Side-chain replacements in a minibinder against a DinB-like protein

The target was a DinB-like domain-containing protein, possibly a single domain of it: MNTLDVVRDSLGRVHELIPAVLDGLTGDDLLWRADPEANSIGWLIWHLTRVEDDHLAHLGGVEQAWTADGWYQRFGLPYLKQAHGFRMTPVEVGAFNVTDAHLLAGYSAATWEQTRAVLASIAEDRLDEVIDTRYTPPVTVGVRLVSVLVETAQHIGQAGYVRGLRERSRGIDSGWSGTA

The starting design was a 73-residue minibinder: SMADKEVKDLDDREEDLYNIAQSMTERGRKVPGITSDEALLAFLLGFIRATSLAEVFTDDEVREAFALVMKNQ

The two are predicted to dock like this:
């Protein structure tokens, strides 16, 4: 198992969790926020998927699924086309309005298909290649892949936690405890 | 003037603003008490001013996009 195999397996586990977190949710559940400062499940899944799509498309030299496959138009969000949610304010998070879990799952699946192809195209000797000099130290291919893993894993974990809060607030005995 | 264009002729920046205006006017129509075009525009401007979009678009640009949205409804 090489480094790219570890990345693929790890992101694969995130992509298994996305449909699991979405299963059985209504549009009201997707948009629910624990308080006016909190992120919703829908926003969290959109955000993590946008980060993966943005970063992996760049690494692979391909157009993001978000624009190439018309997901931007289908989502109809009141955001800039290139938005990925980083540093959004509570008002901006609250403007997230996708109530169709199939739309989130569809974009996730399209992104994952492209990510697998990109990961298969990356040779291990590229991992130390500098790709972004705006940071100190400069960002390499390997560091960017680690960043995607951390961003996606933490946000899908947060989505599961929010689901548990939502279900308990409604008196539902949930398998989403916030400890899983 | 953006308001005088066909939607298909918008550049990327204008398209972003048009789509944002369209999304927010759709939402505003569902808010109880928003019953006029003036109130709907105020709702859209209020959203833009409360977000980082105010750093990207001026009020005049938002008014132009709103006019185009209303023309094409």
């Amino acid at each position: 198992m090489n480094t790219l195999d570890v990345v693929r397996d790890s992101l694969g586990r995130v992509h298994e969790l996305i449909p699991a977190v979405l299963d059985g949710l209504t549009g009201d559940d997707l948009l629910w926020r624990a308080d006016p400062e909190a992120n919703s499940i829908g926003w969290l899944i959109w955000h993590l998927t946008r980060v993966e799509d943005d970063h992996l498309a760049h690494l692979g030299g391909v157009e993001q699924a978000w624009t190439a496959d018309g997901w931007y138009q289908r989502f109809g969000l009141p955001y800039l086309k290139q938005a990925h949610g980083f540093r959004m304010t509570p008002v901006e998070v609250g403007a997230f309005n996708v109530t169709d879990a199939h739309l989130l799952a569809g974009y996730s699946a399209a992104t994952w298909e492209q990510t697998r192809a990109v990961l298969a195209s990356i040779a291990e000797d590229r991992l130390d290649e500098v790709i972004d000099t705006r940071y100190t130290p400069p960002v390499t291919v390997g560091v960017r892949l680690v960043s995607v893993l951390v961003e996606t894993a933490q946000h899908i974990g947060q989505a599961g936690y929010v689901r548990g809060l939502r279900e308990r607030s409604r008196g539902i005995d949930s398998g989403w405890s916030g400890t899983a | 003037s953006m308001a005088d264009k066909e939607v298909k002729d918008l550049d990327d920046r204008e398209e972003d603003l048009y789509n944002i205006a369209q999304s927010m006017t759709e939402r505003g129509r569902k808010v109880p008490g928003i019953t006029s075009d003036e109130a709907l525009l105020a709702f859209l401007l209020g959203f833009i001013r409360a977000t980082s979009l105010a750093e990207v678009f001026t009020d005049d640009e938002v008014r132009e996009a709103f006019a185009l949205v209303m023309k094409n409804q």

The site comprised the target's helical Tyr72 and Gln73, the loop from Gly76 to Gln82, and a second patch at Val91, Glu92, Ala95 and Asn97. The binder's first helix ran along the tyrosine and the loop, while binder residues between Phe47 and Phe57 reached the loop and the second patch. All structures and binding outcomes here were computed, not measured. Each variant was compared with the parent sequence, meaning the best design up to that point.

The E15Q/D16M variant was predicted to bind far less avidly than the parent sequence. Binder Glu15 had formed a salt bridge with target Lys81, and Asp16 had hydrogen-bonded to target Tyr72 and the Lys81 backbone. Gln15 only grazed the target, and Met16 stayed in contact without either hydrogen bond. Binder Asp12 took up a bridge to Lys81, which apparently did not compensate.

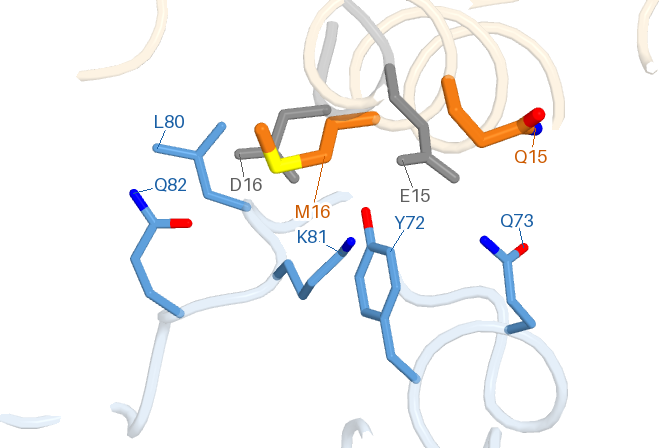
D16M and E15Q near target Tyr72, Gln73, Leu80 and Lys81, with old side chains gray, new ones orange and target residues blue. In every panel, a dashed line is a polar contact in that particular model; the text goes by what most predictions agree on, which may be fewer bonds.

Modelling estimated that I20M/S52N greatly diminished binding. Binder Ile20 had rested against target Pro78 and Tyr79, and Ser52 had hydrogen-bonded to target Glu92. The variant could not be placed reliably on the target, so no new contacts were available to explain the loss.

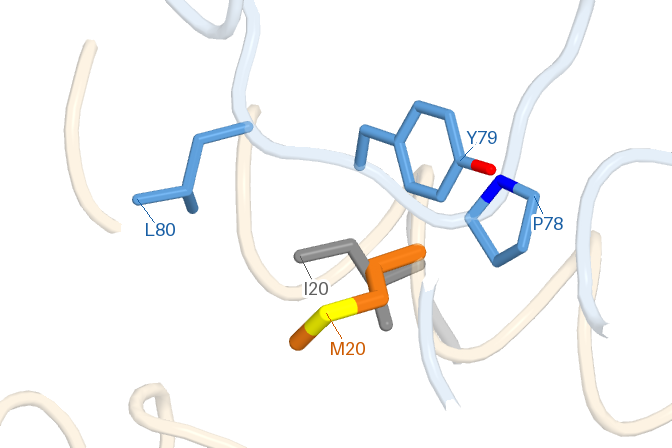
I20M beside target Pro78, Tyr79 and Leu80.

For F47V/S52Y, the affinity prediction was a steep decline. Binder Phe47 had covered target Pro78 and Ala95. Valine may have been too short to span them, or tyrosine too bulky for Ser52's place beside target Glu92, but the binding geometry was too uncertain to tell.

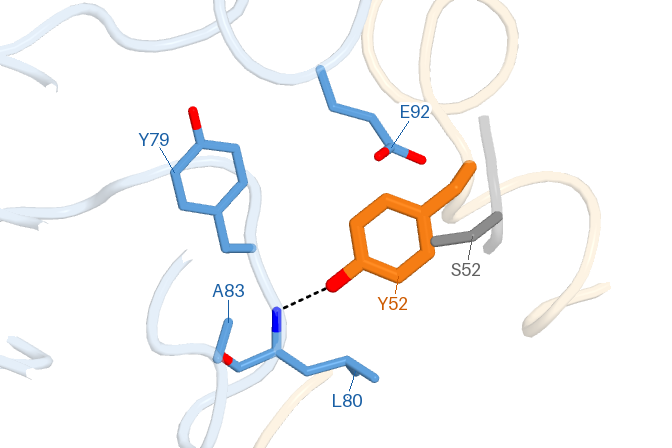
S52Y with target Tyr79, Leu80, Ala83 and Glu92.

The calculation for I20M/L53M gave much weaker binding. Binder Met53 touched target Leu80 as leucine had, but Met20 kept only Pro78 and lost Tyr79. The binder's Glu15 salt bridge and its hydrogen bonds to target Tyr72 also disappeared. Flexible methionine may have seated the first helix less well than branched isoleucine.

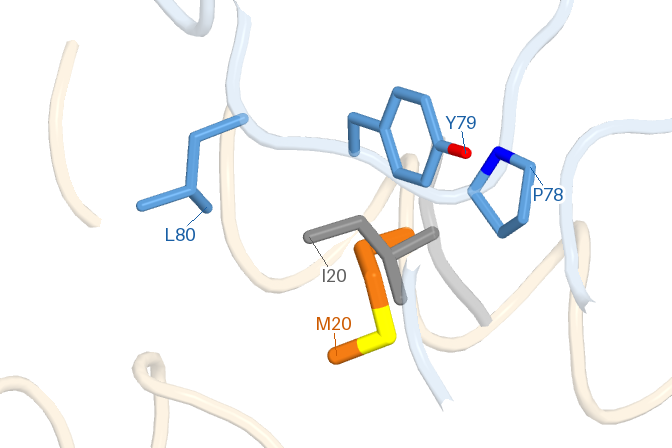
I20M against target Pro78, Tyr79 and Leu80.

With the parent sequence as the baseline, R27K/F57L sharply lowered predicted affinity. Binder Arg27 had hydrogen-bonded to the backbone of target Ala95, whereas Lys27 bonded to that of Gly94. Leu57 did not sustain the contact that Phe57 had made with target Leu80, plausibly for lack of reach. Either change could have been responsible.

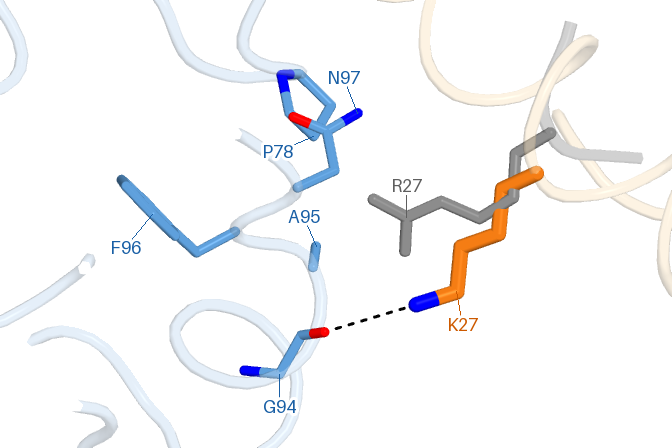
R27K near target Gly94, Ala95 and Asn97.

The E15Y/D16E variant was expected to bind less avidly than the parent sequence. Binder Tyr15 lay against target Tyr72 and Gln73 but gave up the Lys81 salt bridge. Glu16 retained the charge and the bond to the Lys81 backbone, yet lost the one to Tyr72. This suggested that aspartate's shorter length suited bonding to both.

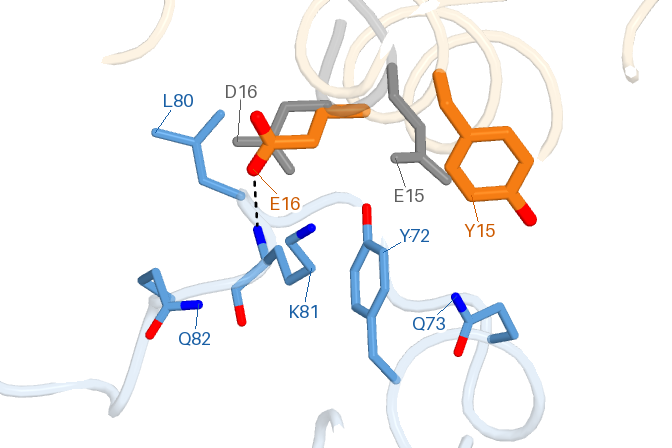
D16E and E15Y near target Tyr72, Gln73, Leu80 and Lys81.

By the model's estimate, N19L/R27L severely reduced binding. Binder Asn19 had hydrogen-bonded to target Tyr72, and Arg27 to the Ala95 backbone. A leucine side chain could make neither bond, but without a trustworthy model of the complex it was unclear which replacement mattered.

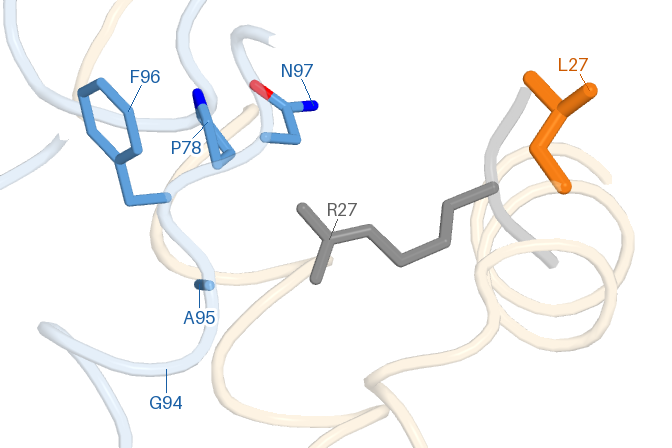
R27L with target Pro78, Gly94, Ala95 and Asn97.

The affinity forecast for E15A/L53H was a large drop. Binder Ala15 lost the Lys81 salt bridge and merely brushed target Tyr72. His53 left target Leu80 to touch Tyr79 and hydrogen-bond to the Pro78 backbone. That new bond apparently did not repay the loss of an ion pair and a hydrophobic contact.

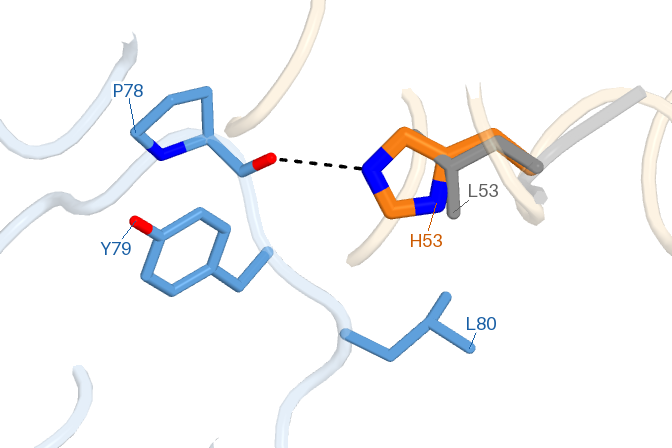
L53H beside target Pro78, Tyr79 and Leu80.

Weaker binding was computed for E15Q/N19Q. Binder Gln19 still touched target Tyr72, added Gly76, and hydrogen-bonded to the backbones of Tyr72 and Leu77. Gln15, however, made no lasting contact. The missing charge at position 15 was a plausible cause, although binder Asp12 again paired with target Lys81.

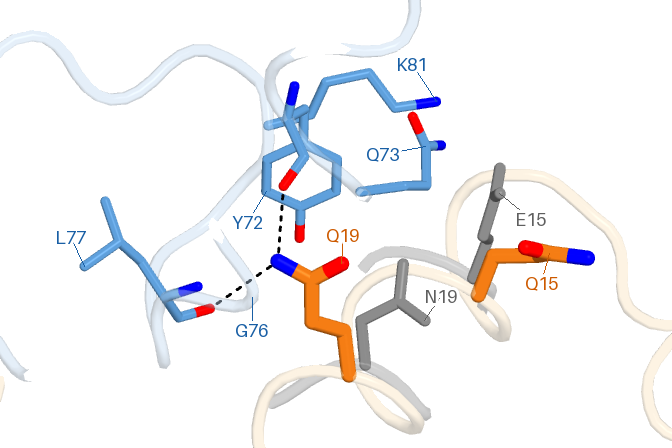
N19Q and E15Q near target Tyr72, Gly76, Leu77 and Lys81.

Relative to the parent sequence, E15F/N19S cut predicted affinity heavily. Binder Phe15 exchanged the Lys81 salt bridge for contact with target Tyr72. Ser19 scarcely reached that ring and lost asparagine's hydrogen bond, so it was probably too small to offer anything in return.

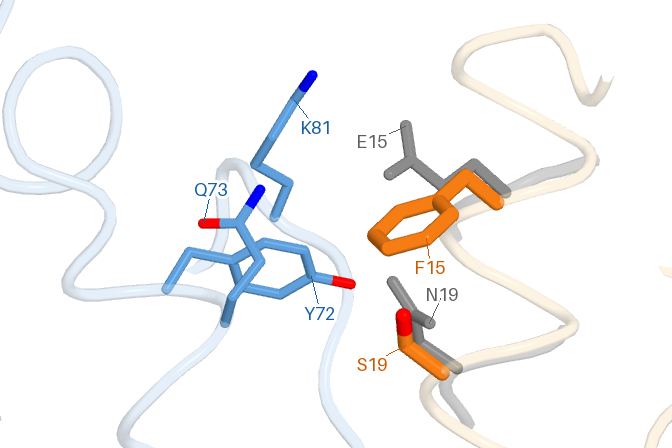
E15F and N19S near target Tyr72, Gln73 and Lys81.

The R27Q/F47Y variant was predicted to bind more avidly than the parent sequence. Binder Gln27 preserved the bond to the target's Ala95 backbone and added contact with Asn97. Tyr47 kept phenylalanine's contacts with target Pro78 and Ala95, reached Val91, and hydrogen-bonded to the Pro78 backbone, presumably through its hydroxyl. Binder Ser52 lost its backbone bond to target Glu92. Both replacements seemed to extend interactions already in place, though their contributions could not be separated. Both were carried forward into the new parent sequence.

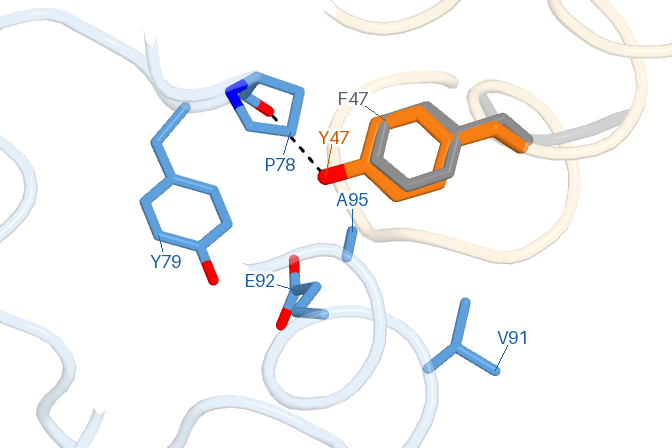
F47Y among target Pro78, Val91, Glu92 and Ala95.

Modelling indicated that A39S/A67E left binding essentially unchanged. These positions, in the binder's second and fourth helices, had no persistent target contact before or after replacement, which likely explained the indifference. Neither replacement was kept.

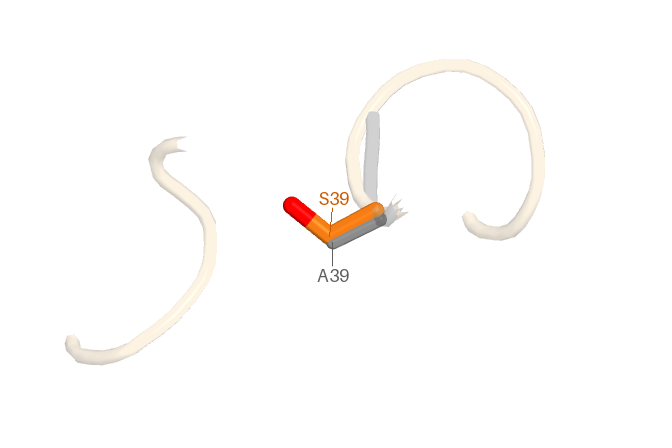
A39S, with no target residue close enough to be drawn.

For E15L/L53F, the predicted result was a decline in affinity. Binder Phe53 maintained contact with target Leu80, while Leu15 traded the Lys81 salt bridge for contact with Tyr72. Binder Asn19 also lost its hold on Tyr72, and Ile20 parted from target Tyr79. The added hydrophobic surface apparently did not offset these losses.

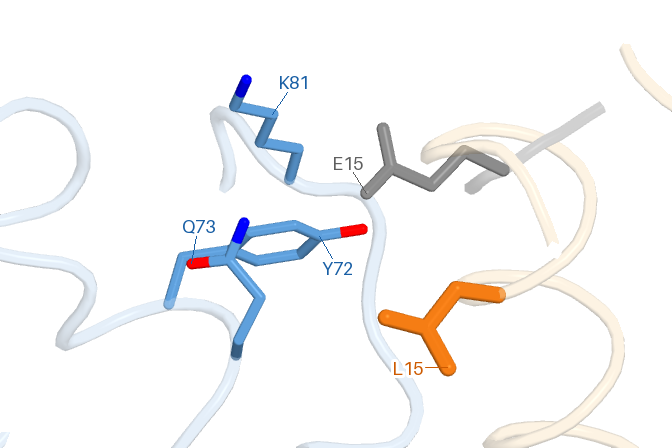
E15L near target Tyr72, Gln73 and Lys81.

The calculation for N19I/V56I gave tighter binding. Binder Ile19 gave up asparagine's hydrogen bond but fitted against target Tyr72, Gln73 and Gly76. Ile56, one carbon larger than valine, reached target Leu80, where Val56 had made no consistent contact. Binder Glu15 and Asp16 also gained packing with target Gln73 and Tyr72, respectively. Fuller packing probably accounted for the gain, and both replacements entered the parent sequence.

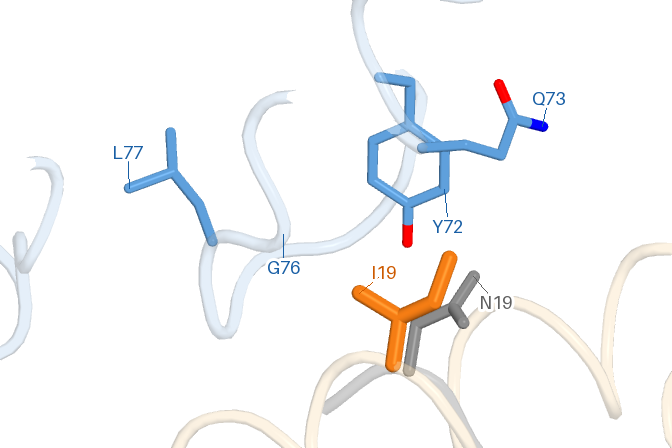
N19I with target Tyr72, Gln73, Gly76 and Leu77.

Against that baseline, S23V/F57Q greatly lowered predicted affinity. Binder Ser23 had hydrogen-bonded to the target's Gly76 backbone and to Asn97; lacking a hydroxyl, Val23 kept only the contact with Pro78. Gln57 fell away from target Leu80, and binder Glu15 lost target Gln73 and Lys81. The two replacements had removed both polar and hydrophobic support, which probably explained the drop.

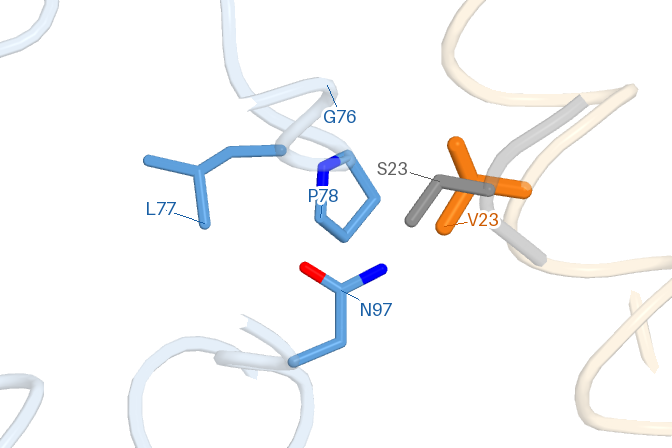
S23V near target Gly76, Pro78 and Asn97.

The best design overall carried N19I/R27Q/F47Y/V56I. It was predicted to bind far better than the starting design, and its interface was modelled with confidence. Its sequence was: SMADKEVKDLDDREEDLYIIAQSMTEQGRKVPGITSDEALLAFLLGYIRATSLAEIFTDDEVREAFALVMKNQ

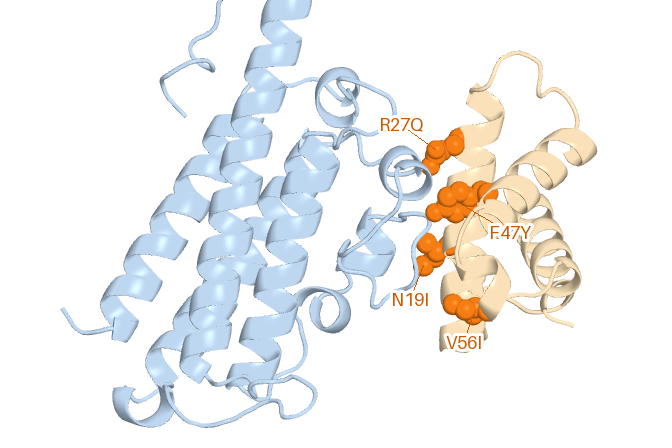
The whole final complex, with the target pale blue, the binder pale orange and side chains that differ from the start shown as orange spheres.

Since every replacement was tested in a pair, the preferences at single positions remained inferences. Around target Tyr72 and Lys81, the predictions favored an acidic face on the binder: Asp12 and Glu15 for salt bridges, and Asp16 for two hydrogen bonds. Every variant that replaced Glu15 fared worse. At binder position 19, isoleucine's packing could apparently stand in for a hydrogen bond.

Around target Pro78, the predictions favored hydrophobic cover from binder Ile20, Met24 and the ring of Tyr47, together with side chains able to hydrogen-bond to the target backbone: small Ser23 to Gly76, Gln27 to Ala95 and Tyr47 to Pro78. Target Leu80 appeared best served by a hydrophobic cluster of binder Leu53, Ile56 and Phe57.

The predictions argued against removing the binder's charge at 15, lengthening Asp16, putting methionine at 20, or giving up the hydrogen bonds at 23 and 27, the aromatic rings at 47 and 57, or the leucine at 53. Larger side chains at binder position 52 also appeared only in variants predicted to bind much more weakly, although Ser52 was not among the final design's contacts.